Target, OMP1697 from *Helicobacter* (possibly one domain of it): MNTAKMLNYFIKRYFGSRDAFFALQITRIGKQEEARYLFAHLVLWRILQESNLGGINAAHAQFKVLQRLDYLQKKFQPKELRDLQQLATWEYAKRIYNQETQRSVS
Starting binder, a 79-residue minibinder: DYFHYDYKEERLMEEYNEYEENPENLSKKERKKYKKAKRKLLKYMLKKYKSFVKATESPEIKKETKKLVKEVKKLLKEV

Backbone model:
């Protein structure tokens, strides 16, 4: 599975669509486009890490996300980053719970 | 902007992925090209990721990128 297909798979599986991924809102911080984009990528990063995938395309996908995180994080103060990371952990947990609930129904 | 297009990486990824989609149906000649493409891509990835480890100011991103360097080194040895 190539990098683009892999990223699209996880985005569709856990966010529903690319549009939903880019529109992800955080109510405490998120009127800034960069905060919303950073938050979405923090959640995606946790999903990729927990997927425990190996290989060239997995490494490439993870590196692309790390590059985006590196760029986006520079726009925030350390306190803001910690808050976003905590919120992303909670959002990740909610996404996993929703996915597991759908799987248990089927 | 760190999201600039890496034309060389994308060409190397495309060449590798063409073979990776159907590795069981590769001719003997194609298998040689596949291994060469894989090695070339992994060497480029290794160089790029090592450079990023040194460039990033984030301790967390540096740590995670170092894990990717180790994975790429492992994959390169397996070629």
């Amino acid at each position: 599975m190539n990098t683009a297909k892999m990223l699209n798979y996880f985005i569709k599986r856990y966010f529903g669509s690319r549009d939903a991924f880019f529109a992800l809102q955080i109510t405490r911080i998120g009127k800034q486009e960069e905060a919303r984009y950073l938050f979405a990528h923090l959640v995606l990063w946790r999903i990729l890490q927990e997927s425990n995938l190996g290989g060239i395309n997995a490494a490439h996908a993870q590196f692309k996300v790390l590059q985006r995180l590196d760029y986006l994080q520079k726009k925030f103060q350390p306190k803001e980053l910690r808050d976003l990371q905590q919120l992303a952990t909670w959002e990740y947990a909610k996404r996993i719970y929703n996915q597991e609930t759908q799987r248990s129904v089927s | 902007d760190y999201f600039h297009y890496d034309y060389k990486e994308e060409r190397l990824m495309e060449e590798y992925n063409e073979y990776e989609e159907n590795p069981e149906n590769l001719s003997k000649k194609e298998r040689k090209k596949y291994k060469k493409a894989k090695r070339k891509l992994l060497k480029y990835m290794l160089k790029k990721y090592k450079s990023f480890v040194k460039a990033t100011e984030s301790p967390e991103i540096k740590k995670e990128t170092k894990k990717l360097v180790k994975e790429v080194k492992k994959l390169l040895k397996e070629v």

The site on the target is mostly helical, with two loop stretches, L24 to T27 and G54 to G55. Its middle is a largely nonpolar strip formed by I56, A59 and F63, with H60 alongside. Toward one end lie L66, Q67, L69, D70, Y71 and K74, where greasy surface mixes with polar and charged groups.

The binder has a loop at its start followed by three helices. Helix 2 sets L41, L42 and M45 against the target's I56, and F52 against F63, Q67 and D70. Helix 1 brings E9 and M13 to H60, and E10 to K64. Helix 3 adds I61, E64, L68 and L75. Y2 and F3, in the opening loop, rest on Y71.

Structures and outcomes alike are computed: each effect reported here is judged from a predicted model of the interface, not from an experiment. Each step alters the best design so far, called the template.

## Step 1: the middle of helix 2

The mutations L42→R / K48→G / Y49→D are predicted to bind far more weakly, so the template stays as it is. In the template, L42 lies against the target's I56, while K48 and Y49 both touch F63. The model finds no trustworthy placement for the variant, so its new contacts can't be read. A likely factor is that charged R42 and D49 replace side chains that face nonpolar I56 and F63, though the three changes can't be separated here.

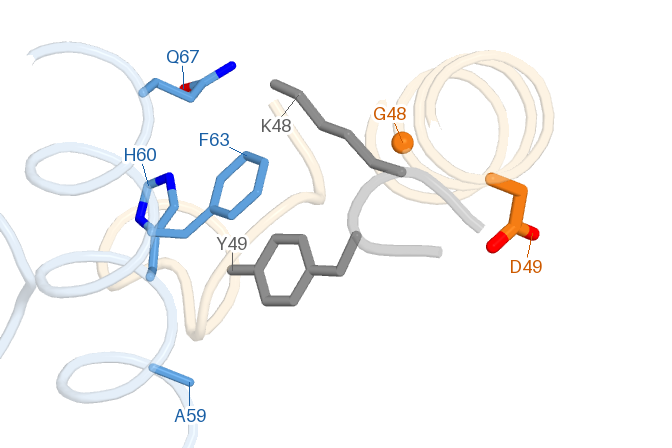
L42→R / K48→G / Y49→D, showing the K48→G and Y49→D sites near the target's A59, H60, F63 and Q67, with the old side chains gray, the new ones orange and the target blue. Dashes in these pictures mark polar contacts in a single prediction; some don't hold up in repeat predictions, and the text doesn't count them.

## Step 2: three scattered positions

D1→N / M13→V / L75→M ranks level with the template, which is kept. At the start of the loop, D1 has no lasting contact, whereas N1 rests on Y71. In helix 1, M13 covers I56 and H60; the shorter V13 keeps only H60. In helix 3, M75 holds the same G55 and I56 contacts as L75. All three replacements at the contact sites remain compatible with their surroundings, which may be why little changes.

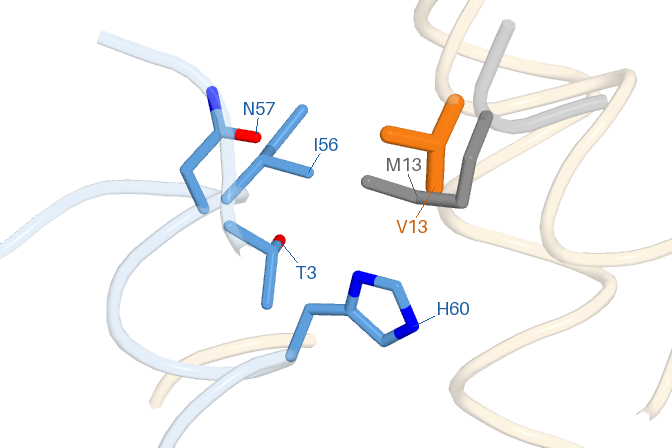
M13→V in helix 1, with the target's T3, I56, N57 and H60.

## Step 3: three neighbors of I56

Y16→F / L41→M / L42→Q is predicted to bind far worse, and the template is retained. Y16 in helix 1 and L41 and L42 in helix 2 all press on the target's I56. No dependable pose emerges for the variant, so the fate of each contact is unknown. Q42 puts a polar group where a nonpolar one met I56, a plausible contributor, but F16 and M41 arrive with it and none can be singled out.

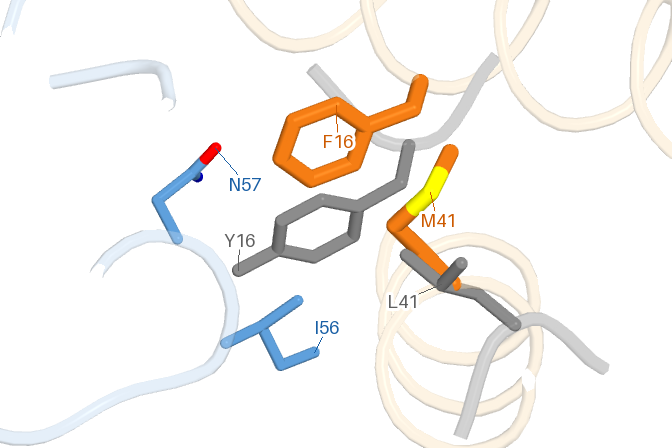
Y16→F and L41→M, with the target's I56 and N57.

## Step 4: the opening loop and helix 3

Y2→W / F3→L / L75→E ranks about even with the template, which carries on unchanged. Y2 leaves Y71, and W2 makes only marginal contact with the target's Y37. L3 still covers Y71 and adds Q67 and R68. In helix 3, E75 is left with slight contact to G55 and I56, where L75 packed more fully. The wider reach of L3 may offset the losses, but the combined result can't show this.

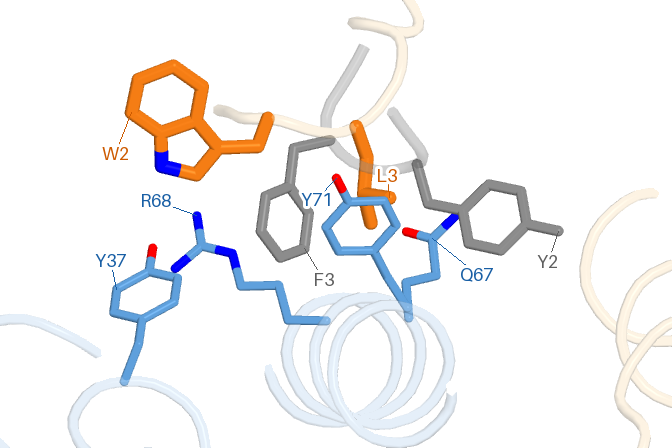
Y2→W and F3→L in the opening loop, with the target's Y37, Q67, R68 and Y71.

## Step 5: the second residue

Y2→F on its own leaves the predicted binding essentially unchanged, and the template stands. Y2 rests on the target's Y71; F2 has no steady contact with the target at all. The inference is that the Y2 contact contributes little to the predicted interface.

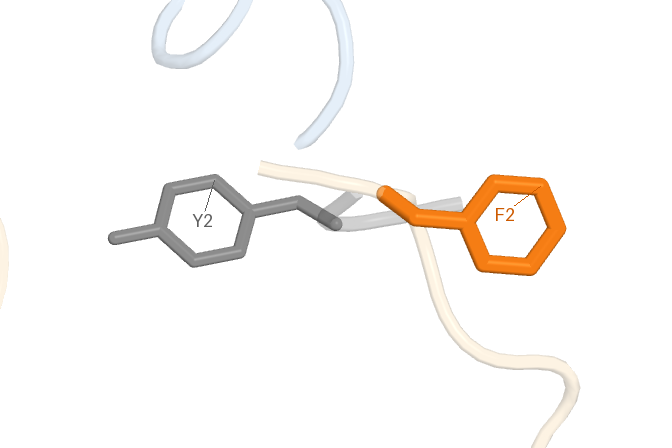
Y2→F in the opening loop, with no target residue close enough to be drawn.

## Step 6: the start of helix 1

E9→L is predicted to bind about as well as the template, which is not replaced. E9 both packs on the target's H60 and hydrogen-bonds to it. L9 keeps the packing and gives up the hydrogen bond, as a nonpolar side chain must. Nearby, E10 gains a hydrogen bond to H60, which may compensate, while K48 loses its contact with F63.

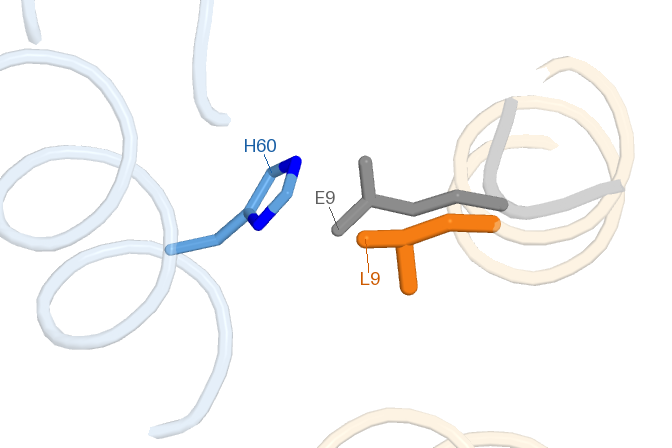
E9→L in helix 1, with the target's H60.

## Step 7: helix 2 and the loop after it

K38→F / F52→L / T56→R ranks worse, leaving the template in place. F38 still lies on the target's I56. L52 keeps Q67 but loses F63 and D70, which F52 also covered. T56 trades its hydrogen bond to D70 for R56's salt bridge and packing there. Elsewhere, E9 exchanges its H60 hydrogen bond for a salt bridge with K64. The smaller, non-aromatic L52 covers less of the target, a possible reason for the decline, though the other two mutations could share in it.

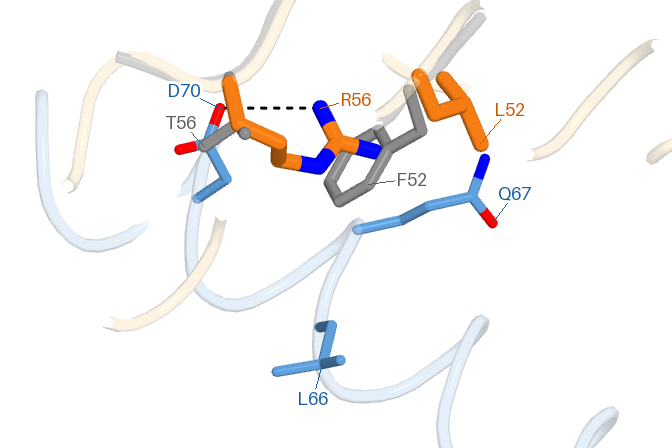
F52→L and T56→R, with the target's L66, Q67 and D70.

## Step 8: position 42 alone

L42→N, a single mutation, is predicted to bind far more weakly; the template remains. L42 sits in helix 2 against the target's I56. With N42, the model no longer settles on a reliable pose. Because nothing else changes, the loss belongs to this position, and the likely reason is a smaller, polar side chain taking the place of a nonpolar one beside I56.

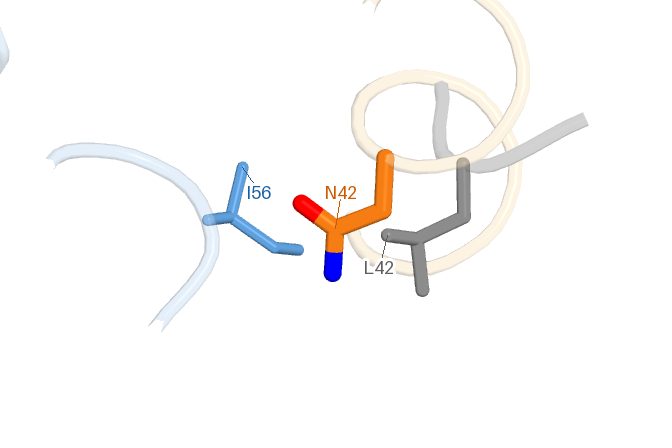
L42→N in helix 2, with the target's I56.

## Step 9: helices 2 and 3 together

L42→K / L68→Q / E71→L is predicted to bind worse, and the template is unchanged. K42 has no steady contact with the target, so L42's packing on I56 disappears. Q68 holds Q62 by packing and a hydrogen bond but leaves A59 and F63, which L68 covered. L71 turns to A59, where E71 had only slight contact with G54 and G55. The lost nonpolar contacts are a reasonable suspect, without showing which mutation matters most.

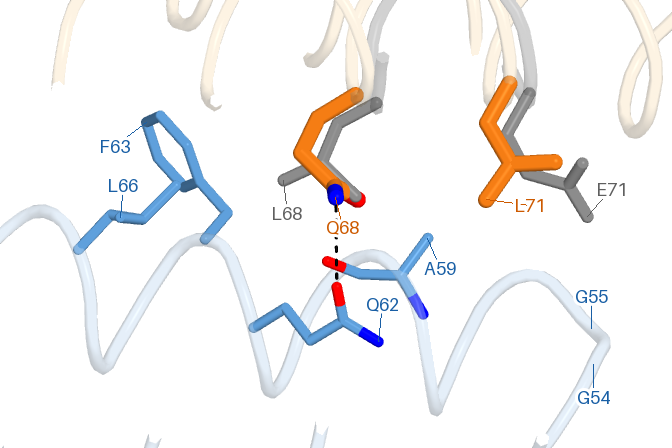
L68→Q and E71→L in helix 3, with the target's G54, G55, A59, Q62, F63 and L66.

## Step 10: position 49 alone

Y49→R ranks level with the template, which is kept. Y49, in helix 2, packs on the target's F63. R49 retains that contact and adds a side-chain hydrogen bond to the backbone of A59. Arginine's long side chain can serve both roles, perhaps enough to make up for the lost aromatic ring.

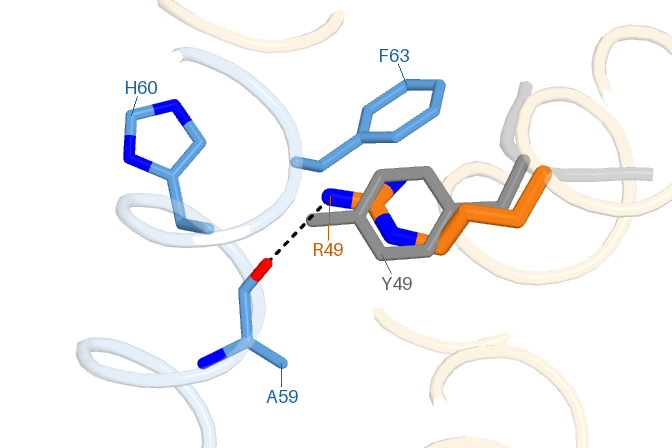
Y49→R in helix 2, with the target's A59, H60 and F63.

## Step 11: position 38 alone

K38→Q is predicted to bind more tightly and becomes the new template. K38, in helix 2, packs on the target's I56, while Q38 has no steady target contact. Around it, Y5 gains A23, E9 gains a salt bridge with K64, and E10 gains a hydrogen bond to H60. In exchange, Y2 loses Y71, E9 loses its hydrogen bond to H60, and E64 loses the one to Q49. This mixed exchange doesn't clearly explain the improvement.

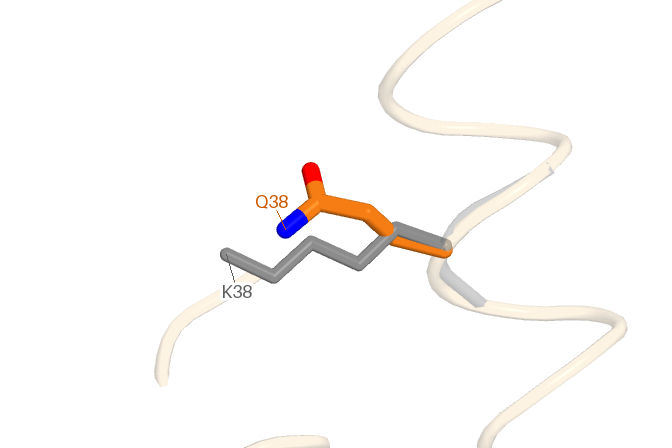
K38→Q in helix 2, with no target residue close enough to be drawn.

## Step 12: position 3 alone

F3→Y ranks about the same as the template, which continues with F3. In this template F3 covers the target's I26, Q67 and Y71; Y3 keeps only Y71. One aromatic ring replaces another, which may be why the smaller set of contacts costs so little.

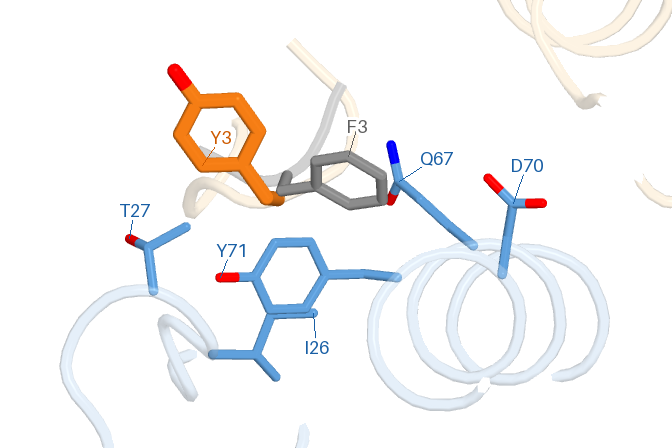
F3→Y in the opening loop, with the target's I26, T27, Q67, D70 and Y71.

## Step 13: position 45 alone

M45→D is predicted to bind worse, so the template holds. M45, in helix 2, lies on the target's I56 and A59. D45 leaves both, instead packing on H60 and hydrogen-bonding to it. E10 loses its hydrogen bond to H60, E9 its salt bridge with K64, and Y5 its contact with A23. A charged side chain is probably a poor replacement for methionine beside nonpolar I56 and A59.

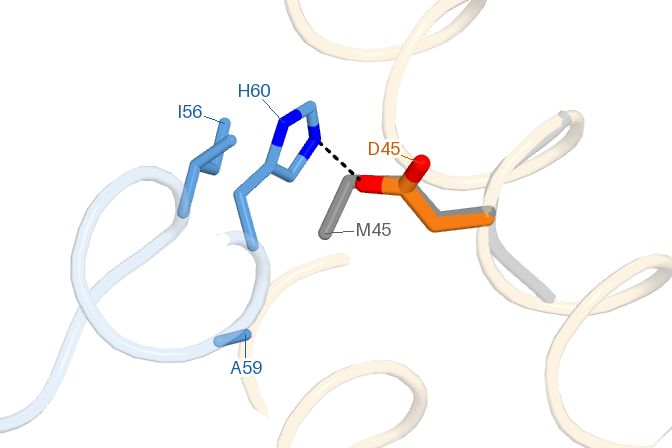
M45→D in helix 2, with the target's I56, A59 and H60.

## Step 14: the loop and both ends of helix 2

F3→I / L41→E / F52→R ranks far worse, and the template is retained. I3 finds no steady contact, and E41 only grazes the target's I56. R52 keeps F63 and Q67, loses L66, and turns packing on D70 into a salt bridge. The binder also shifts, with E10 losing its links to H60 and K64. Charge at position 41, facing nonpolar I56, may contribute, but the shift and the joint changes prevent a firm assignment.

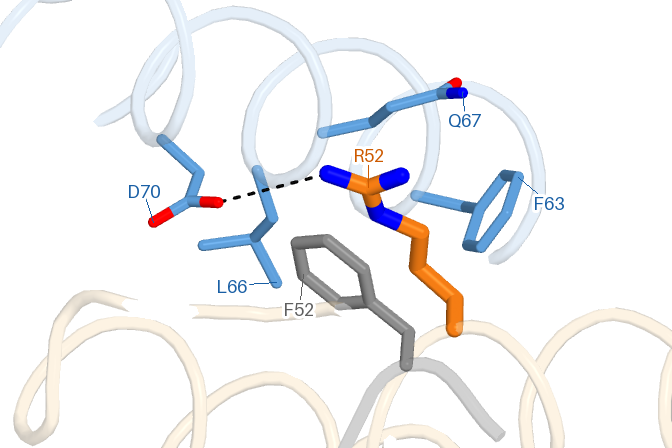
F52→R in helix 2, with the target's F63, L66, Q67 and D70.

## Step 15: position 4 alone

H4→D makes no real difference to the predicted binding, and the template stays. H4, in the opening loop, has no steady target contact. D4 packs on the target's Q25 and I26, and its side chain hydrogen-bonds to the backbone of I26. The contacts don't explain why these additions bring no predicted gain.

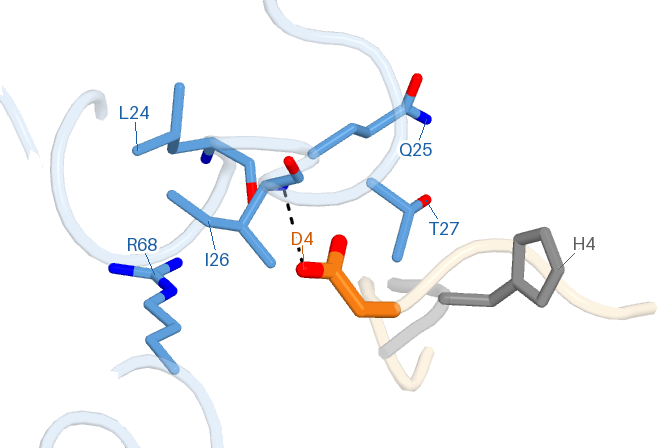
H4→D in the opening loop, with the target's L24, Q25, I26, T27 and R68.

## Step 16: the loop and helix 1

F3→Y / E9→L / M13→V is predicted to bind better and becomes the template, still carrying Q38. Y3 now packs on the target's D70 and Y71 and hydrogen-bonds to D70 and K74. L9 keeps E9's packing on H60 but not its salt bridge with K64. V13 also stays on H60, giving up I56 and N57. The polar links of Y3 may help, but the gain belongs to the set, not to any one member.

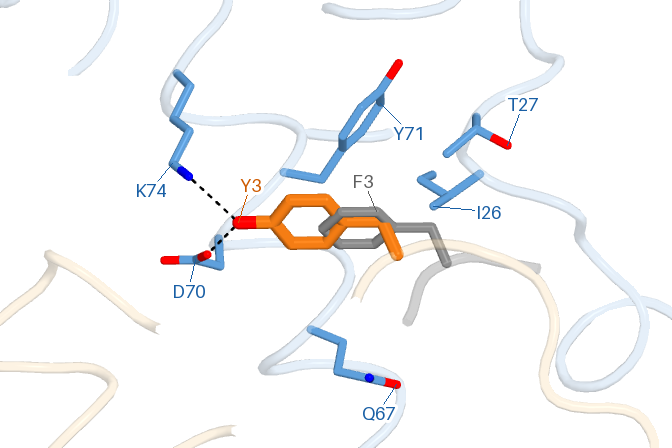
F3→Y in the opening loop, with the target's I26, T27, Q67, D70, Y71 and K74.

## Step 17: position 9 alone

L9→Y is predicted to bind far more weakly, and the template keeps L9. Y9 still packs on the target's H60, and K48 regains F63. However, Y3 loses its hydrogen bonds to D70 and K74 and its packing on D70. The larger aromatic side chain may disturb its surroundings, though the contacts alone don't account for so large a drop.

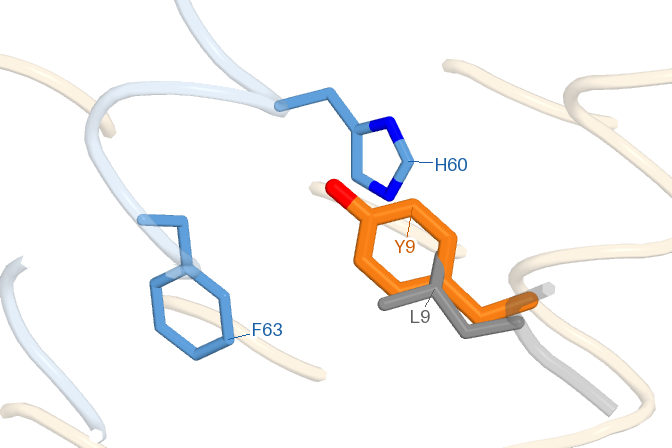
L9→Y in helix 1, with the target's H60 and F63.

## Step 18: helix 2 and the following loop

L42→F / Y49→F / E57→W ranks worse, so the template is not replaced. F42 still covers the target's I56. F49 packs on F63 and L66 but can't make Y49's side-chain hydrogen bond to the backbone of A59. E57 has only slight contact with D70; W57 packs on the target's L42, L69, Q73 and L81, with hydrogen bonds to Q73 and Q85. The binder shifts, and Y3 loses D70 and K74. Those losses may outweigh the new contacts, but the mutations can't be separated.

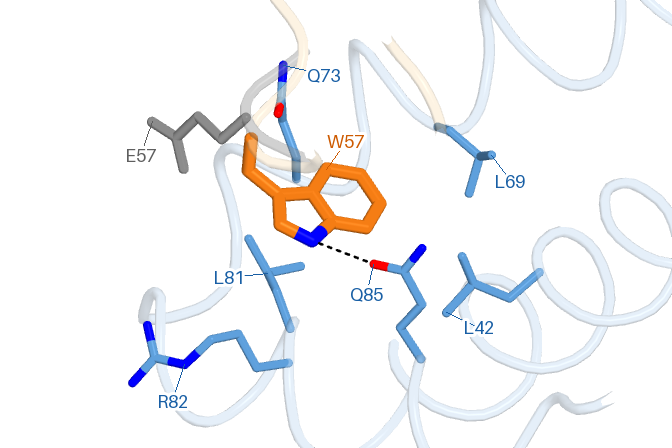
E57→W in the loop after helix 2, with the target's L42, L69, Q73, L81, R82 and Q85.

## The final design

The best design is the template from step 16, which differs from the start by F3→Y, E9→L, M13→V and K38→Q. It is predicted to bind far better than the starting design, with a confidently modelled interface.

Final binder: DYYHYDYKLERLVEEYNEYEENPENLSKKERKKYKKAQRKLLKYMLKKYKSFVKATESPEIKKETKKLVKEVKKLLKEV

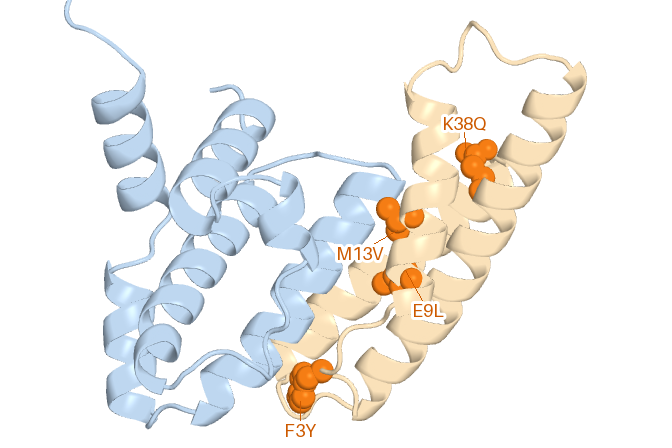
The whole final complex, with the target pale blue, the binder pale orange, and the side chains that differ from the start shown as orange spheres.

## What this target wants from a binder

The predictions favor a nonpolar core on helix 2, set against the target's I56, A59 and F63. Position 42 is the clearest case: leucine is favored, asparagine alone is strongly disfavored, and every other replacement appears in a losing combination. At position 45, methionine is favored over aspartate. Leucine at 41 and phenylalanine at 52 look worth keeping, but their replacements were tested only alongside other mutations.

Near H60, position 9 accepts glutamate or leucine, while tyrosine is strongly disfavored. E10 can complement this with a hydrogen bond to H60 and a salt bridge with K64. At position 3, an aromatic side chain suits the area around Y71, and tyrosine can also reach D70 and K74. Its benefit appears only together with L9 and V13. Position 38 favors glutamine over lysine, for reasons the contacts leave open.

Other places are more forgiving. Positions 2 and 4 tolerate the single changes tried, and position 49 accepts arginine, which keeps F63 and reaches the backbone of A59.

What the predictions advise against is placing polar or charged groups against I56, or crowding H60 with a larger aromatic ring. They also caution against counting contacts as gains in themselves: D4 adds several without improving the ranking, and W57 adds many in a variant that ranks worse. Preserving the arrangement of the whole interface appears to matter more than adding contacts at its edge.